Engineer: The binder covers an exposed strand near the target's N-terminus and part of a neighbouring helix. The target is a Bet v I/Major latex protein domain-containing protein from Lamiales.

Target sequence: MAFLRNKLVAHVAFKAGGDVYHRLFTNNPPHLTKVTPSKFQSCELHEGTFGTNGSILQWTYTVDGEVQTCKQIIQNVDEEKKQFSYKFIEGDLLELYKDFVVTCHVETRDGVDYITWTIDYELLKADNPHPINILKFVIGFTKDIETHMFG

Starting 91-residue minibinder: MKKKFKIRKDRRSKDGNLAYYYIAYRGPDGSLILSFAFKLDDDDDREEYIIVEEEFELDDDDDDDLEELLQEVLELFEDLAGEIVKLILDD

Predicted complex (target, then binder):
Amino acid sequence: MAFLRNKLVAHVAFKAGGDVYHRLFTNNPPHLTKVTPSKFQSCELHEGTFGTNGSILQWTYTVDGEVQTCKQIIQNVDEEKKQFSYKFIEGDLLELYKDFVVTCHVETRDGVDYITWTIDYELLKADNPHPINILKFVIGFTKDIETHMFG
Amino acid sequence: MKKKFKIRKDRRSKDGNLAYYYIAYRGPDGSLILSFAFKLDDDDDREEYIIVEEEFELDDDDDDDLEELLQEVLELFEDLAGEIVKLILDD
């Protein structure tokens, strides 16, 4: 028996509108540092244009009380699905994982908008912890964004 | 010649409520896919959940002992399932 792939998914309601959520990430990701400064401290466009495949973002963010950094390449942008992926190409978490890709998409069901975050990854070592902290982080900032939009 | 299968099991707390369920099935390339689903909230008007999915490569011998293989995989996954339940209860 050989280990191939790992996937974590969070599927949460977002009452402030899925279009607003999607546009925040694709058009103006640096605004997240205003929306939830405890989680995101900086966002810079390293290469390309926000929301376009092949562009590279650089973040400083806090997970489990520890400030981390990353660079991510944008891929799998699909405006009909309100979908994008960020593949981690540099950063602290790559000490534990490889082929680490987070994907966001929005769907509407029975008049309710849902945000789905998918984390695809491989462990560098079999005894490394799974990235439950990242799963908690994406759920947390989704709630922070919702609270901000109503506040 | 790979056999098709799909198995679902529910895991319930001592008060009878569904804690999580899993589905084990054969993937399109002959692998074992094990997918766990955890309900994130107790609100009846929302469908919020966490899914954990793992894919394992199977060899030819694994098809003959599927029940034993599934038990081994479930034991390896038990710690991760516990971490997900802990995440749900902590927040």
């Amino acid at each position: 028996m050989a280990f191939l792939r790992n996937k974590l998914v969070a599927h949460v309601a977002f009452k402030a509108g899925g279009d607003v959520y999607h546009r925040l990430f694709t058009n103006n990701p640096p605004h997240l540092t205003k929306v939830t400064p405890s989680k995101f401290q900086s966002c810079e466009l390293h290469e390309g244009t926000f929301g376009t495949n092949g562009s590279i973002l650089q973040w400083t963010y806090t997970v489990d009380g520890e400030v981390q950094t990353c660079k991510q390449i944008i891929q799998n942008v699909d405006e009909e699905k309100k979908q994008f992926s960020y593949k981690f190409i540099e950063g602290d978490l790559l000490e534990l994982y490889k082929d680490f890709v987070v994907t966001c998409h929005v769907e509407t069901r029975d008049g309710v908008d849902y945000i789905t975050w998918t984390i695809d990854y491989e462990l560098l070592k079999a005894d490394n912890p799974h990235p439950i902290n990242i799963l908690k982080f994406v759920i947390g900032f989704t709630k922070d964004i919702e609270t901000h939009m109503f506040g | 010649m790979k056999k098709k299968f799909k198995i679902r099991k529910d895991r319930r707390s001592k008060d009878g409520n569904l804690a999580y369920y899993y589905i084990a099935y054969r993937g399109p390339d002959g692998s074992l896919i094990l997918s766990f689903a955890f309900k994130l909230d107790d609100d009846d008007d929302r469908e919020e959940y966490i899914i954990v999915e793992e894919e394992f490569e199977l060899d030819d011998d694994d098809d003959d002992d599927l029940e034993e293989l599934l038990q081994e995989v479930l034991e390896l996954f038990e710690d991760l399932a516990g971490e997900i339940v802990k995440l749900i209860l902590d927040d």

How do they fit together?

Analyst: The binder's fourth strand pairs with the target strand through backbone hydrogen bonds, while its helix lies against target Met1, His130, Ile132 and Lys136. All structures and effects on binding here are computed, not measured.

Engineer: What does I51D do in that binder strand?

Analyst: Predicted binding is far weaker. Binder Ile51 packs against target Val9 and pairs with its backbone, whereas the mutant has no reliable bound model. A charged residue that favors strands poorly probably suits neither role.

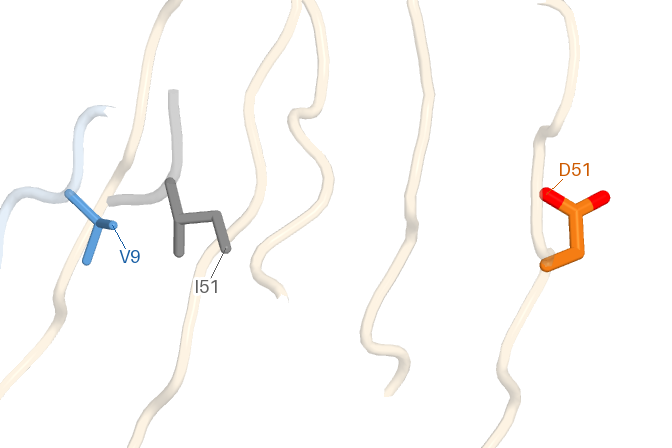
I51D near target Val9, laid onto the earlier pose, with the old side chain gray, the new one orange and target residues blue. Here and below, any dashes link polar atoms that lie close in one sampled model; the text goes by what most predictions agree on, which may be fewer bonds.

Engineer: And V52I, next door?

Analyst: Predicted affinity is lower. Either side chain rests against target Leu8, and binder Glu53 gains contact with target Lys7, so the contacts don't explain the decline.

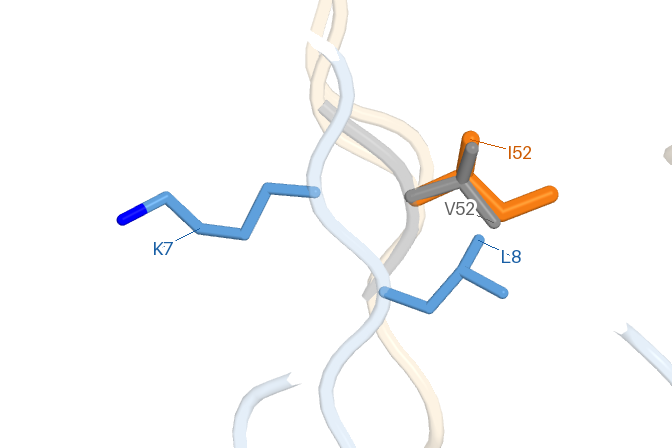
V52I with target Lys7 and Leu8.

Engineer: How does E47P+Y49R+E55L fare?

Analyst: Its predicted affinity is much lower. In the starting binder, Glu47 and Glu55 form salt bridges with target Arg109 and Arg5 respectively, and Tyr49 lies against target His11. The mutant cannot be placed with confidence. Losing charge complementarity may matter, but this result cannot separate the substitutions.

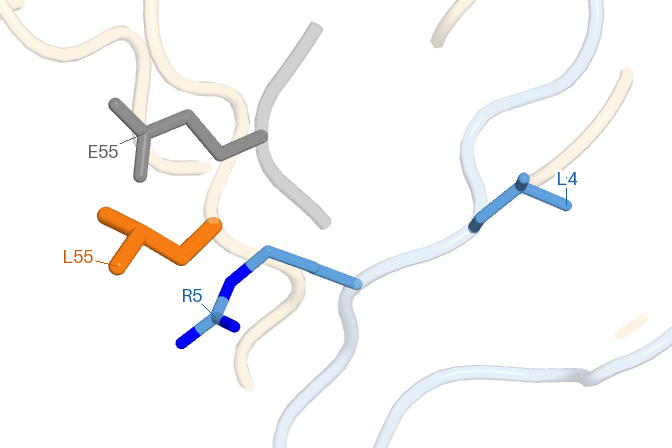
E55L with target Leu4 and Arg5.

Engineer: What about E83R, in the binder's helix?

Analyst: It makes predicted binding much weaker. Binder Glu83 touches target Ile132, and with arginine no dependable arrangement emerges. A positive charge may be unwelcome near a target helix carrying Lys136, though Glu83 has no salt bridge to lose.

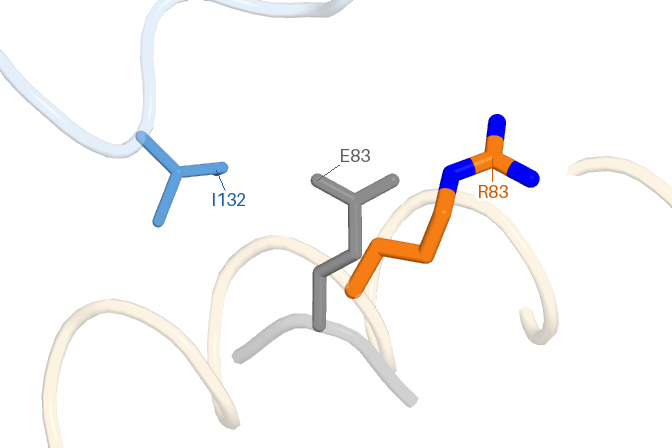
E83R laid onto the earlier pose, beside target Ile132.

Engineer: What happens with Y49R alone?

Analyst: Predicted affinity falls sharply. Binder Tyr49 meets target His11 through both packing and backbone hydrogen bonding, while the mutant's placement is uncertain. An aromatic ring probably suits that histidine better than a flexible, positive side chain does.

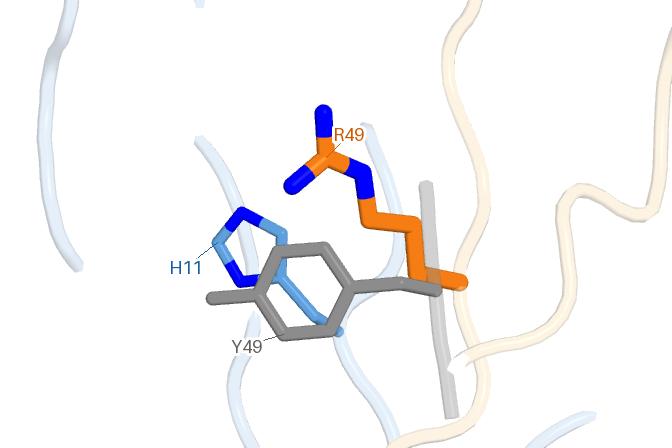
Y49R with target His11.

Engineer: And E57K, in the loop after the strand?

Analyst: Predicted binding is about the same, so the starting design remains the current lead. Lysine keeps the backbone hydrogen bond to target Ala2 and the contact with target Leu4, neither of which requires a particular charge. Added packing elsewhere, against target Lys7 and Lys15, brings no evident benefit.

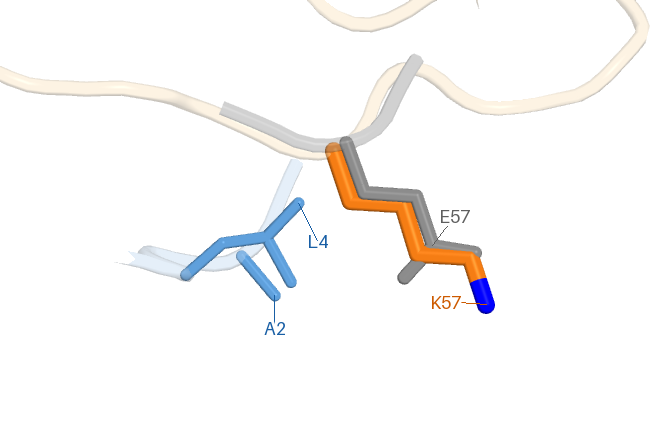
E57K with target Ala2 and Leu4.

Engineer: What about E47R, in the loop before the strand?

Analyst: Predicted binding is far weaker. Binder Glu47 has a salt bridge to target Arg109 and a backbone hydrogen bond to target Tyr114. The mutant yields no trustworthy complex, plausibly because attraction to Arg109 becomes repulsion.

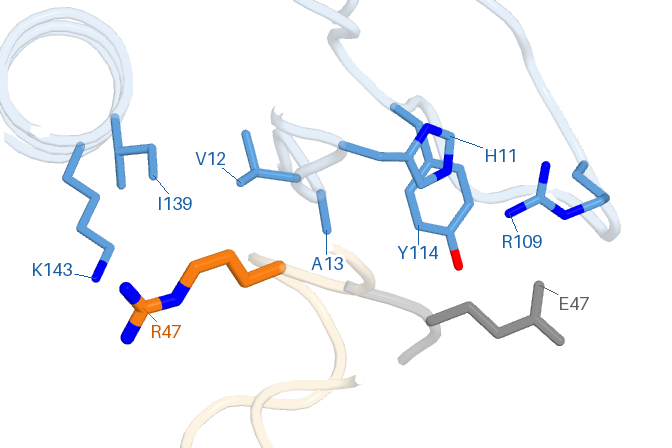
E47R laid onto the earlier pose, among target residues including His11, Arg109 and Tyr114.

Engineer: How does V73A, in the helix, turn out?

Analyst: Predicted affinity is higher, and this becomes the current lead. Binder Val73 packs against target Met1, which alanine only grazes. Binder Leu69 also loses its Met1 contact, while binder Asp91 gains a salt bridge to target Lys143. The smaller side chain may let the helix settle differently.

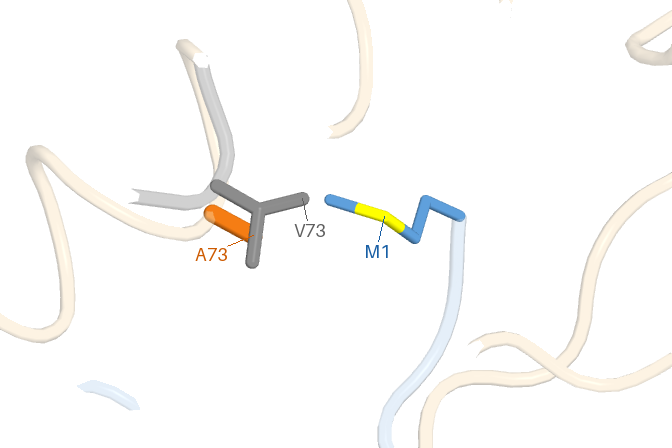
V73A with target Met1.

Engineer: With Ala73 in place, what does D45G do?

Analyst: It leaves predicted affinity much lower. Binder Asp45, in a loop, only brushes target Val112 and Tyr114, and glycine makes no lasting contact. Binder Arg46 gains packing against target Lys15, but the bridge from binder Glu47 to target Arg109 disappears. Glycine may loosen the loop that positions that bridge.

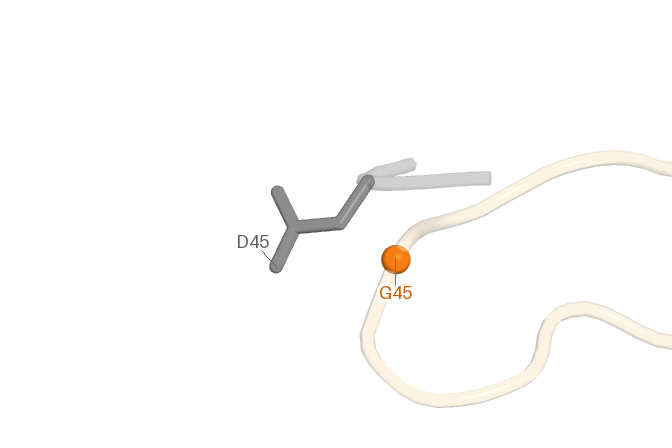
D45G, with the old binder laid onto the new pose and no target residue close enough to draw.

Engineer: And E54S, in the strand?

Analyst: Predicted binding is stronger, so Ser54 joins Ala73 in the current lead. Binder Glu54 only skims target Phe3, Arg5, Asn6 and His130. Serine packs against Phe3 and hydrogen bonds to Asn6, suggesting that a short polar group fits better. Elsewhere, binder Asp29 gains a salt bridge to target Arg5 and binder Leu69 regains target Met1, while the bridge to target Lys143 goes.

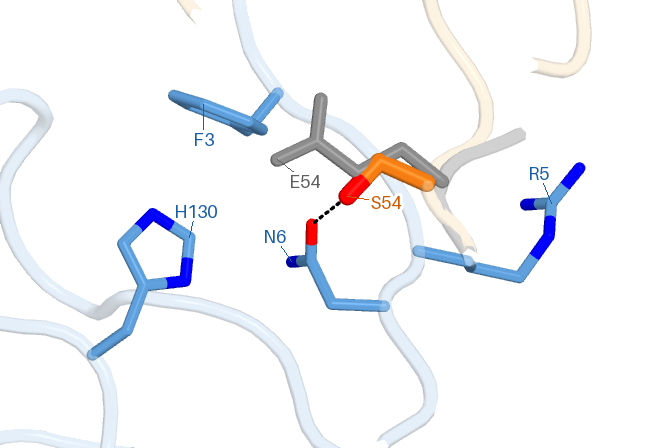
E54S with target Phe3, Arg5, Asn6 and His130.

Engineer: What comes of V52I+S54Q+E55D?

Analyst: Much weaker predicted binding. Binder Ile52 still meets target Leu8, and binder Asp55 keeps the backbone pairing and the bridge to target Arg5. Binder Gln54 still hydrogen bonds to target Asn6 but no longer packs against Phe3, and binder Glu72 and Leu76 lose target Met1. Poorer packing around the target's N-terminus may be responsible, though no substitution can be singled out.

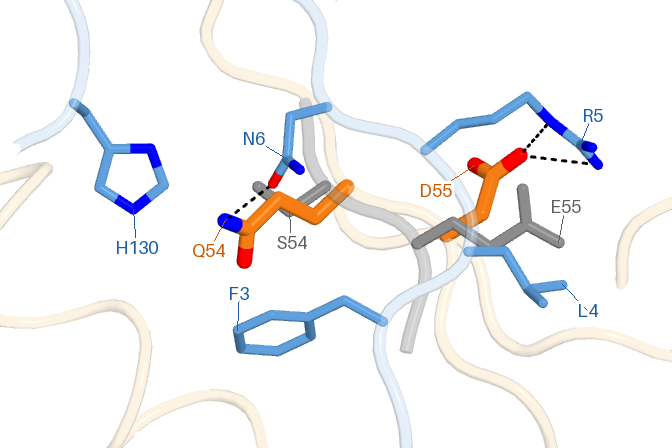
S54Q+E55D with target Phe3, Leu4, Arg5, Asn6 and His130.

Engineer: And E53M+E55L+L87I?

Analyst: Predicted affinity is far lower. Backbone pairing survives, and binder residue 87 shifts from target Lys136 to Ile132. Binder Leu55 packs against target Leu4, but target Arg5 loses its salt bridges to binder residues 55 and 29. Extra packing from the binder's helix apparently cannot compensate, although each substitution's share is unknown.

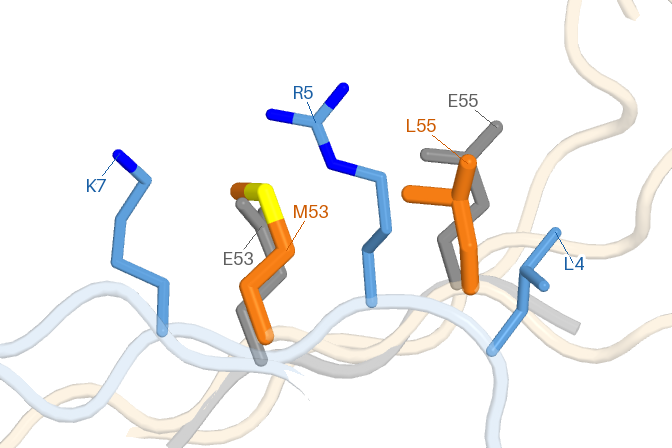
E53M+E55L with target Leu4, Arg5 and Lys7.

Engineer: What does E55Y do by itself?

Analyst: It weakens predicted binding. Tyrosine lies against target Arg5 and Asn6 but gives up glutamate's salt bridge to Arg5 and backbone hydrogen bond to Leu4. Other contacts rearrange: binder Ser31 hydrogen bonds to target Arg5, while the helix loses some packing against target Met1 and Ile132. Aromatic bulk seems a poor replacement for the charge pair.

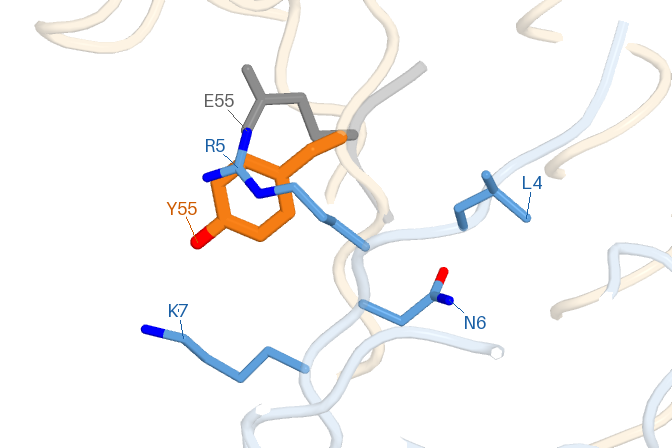
E55Y with target Leu4, Arg5, Asn6 and Lys7.

Engineer: How about E72V, in the helix?

Analyst: Predicted affinity is essentially unchanged, and the current lead keeps Glu72. Both side chains touch target Met1, so glutamate's carbon stem may serve as well as valine.

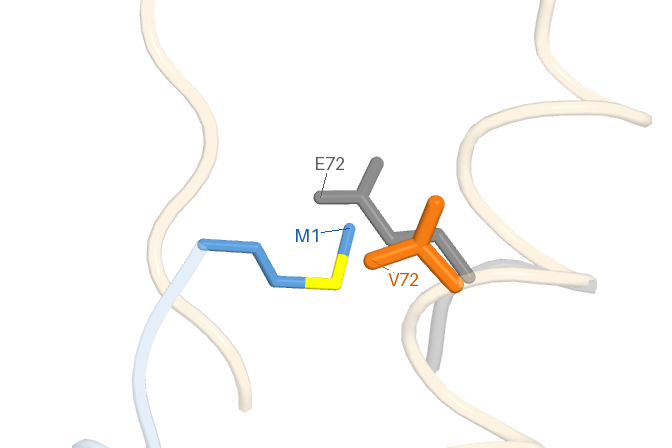
E72V with target Met1.

Engineer: What happens with V52I+E53Q+L69A?

Analyst: Predicted binding is stronger, and all three enter the current lead. Binder Ile52 keeps the packing against target Leu8, and binder Gln53 keeps the backbone pairing with target Lys7. Binder Ala69 only grazes target Met1, unlike leucine, and binder Ala73 loses its packing there. These contacts don't explain the gain. V52I alone lowers predicted affinity in the starting design, so its companions or the changed background presumably matter.

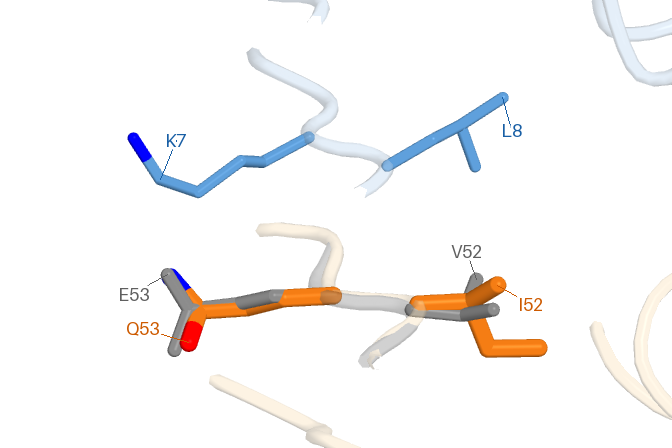
V52I+E53Q with target Lys7 and Leu8.

Engineer: And D29H+L40F+L58A, in the binder's loops?

Analyst: Predicted affinity is lower, so none is kept. Binder Phe40 packs against target Val12, which leucine only brushes, and binder Ala58 loses a faint touch on target Met1. Binder His29 drops the bridge to target Arg5. Binder Glu47 also loses target Arg109, and binder Ile50 loses target Ile139. The missing salt bridges may outweigh any new packing, but the substitutions' effects are entangled.

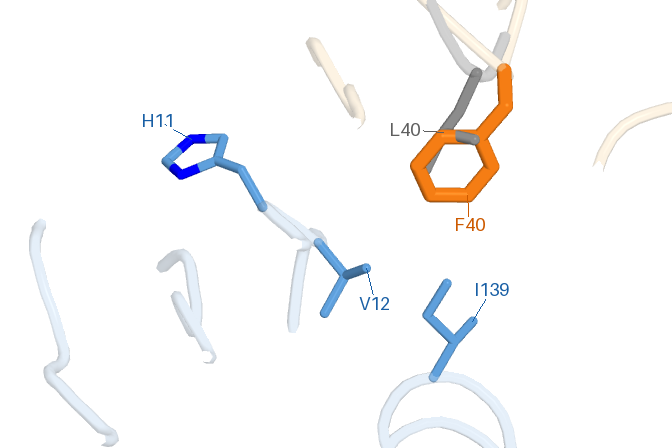
L40F with target His11, Val12 and Ile139.

Engineer: Which design is best overall?

Analyst: The one carrying V52I+E53Q+E54S+L69A+V73A. Its predicted binding is far stronger than the starting design's, and its interface is modelled with confidence.

Final sequence: MKKKFKIRKDRRSKDGNLAYYYIAYRGPDGSLILSFAFKLDDDDDREEYIIIQSEFELDDDDDDDLEEALQEALELFEDLAGEIVKLILDD

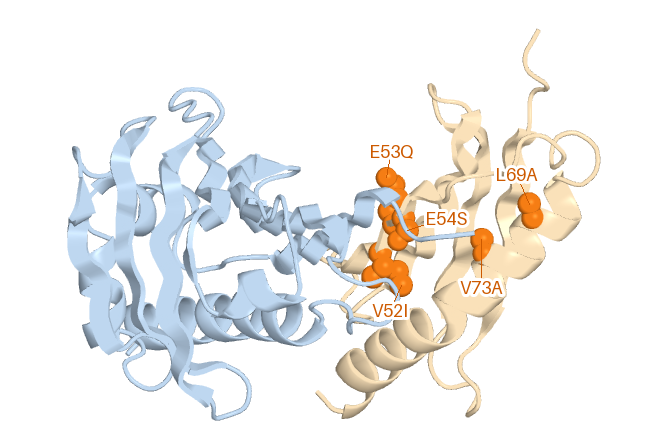
The whole final complex, with the target pale blue, the binder pale orange and side chains that differ from the start as orange spheres.

Engineer: So what does this target want from a binder?

Analyst: The predictions favor a strand paired along target Leu4 to His11, with acidic residues at both ends: binder Glu47 for target Arg109, and binder Glu55 and Asp29 for target Arg5. Between them, they favor an aromatic residue at binder position 49, branched hydrophobic residues at 50 to 52, and a small polar one at 54, beside target Phe3 and Asn6.

On the binder's helix, Leu76 and Phe77 cover target Phe3, while Leu80, Glu83 and Ile84 cover target Ile132. Near target Met1, alanine is preferred to valine at binder position 73, and positions 57 and 72 tolerate the substitutions tried.

The predictions argue against arginine at binder positions 47, 49 or 83, aspartate at 51, glycine at 45, and trading the salt bridges for hydrophobic bulk.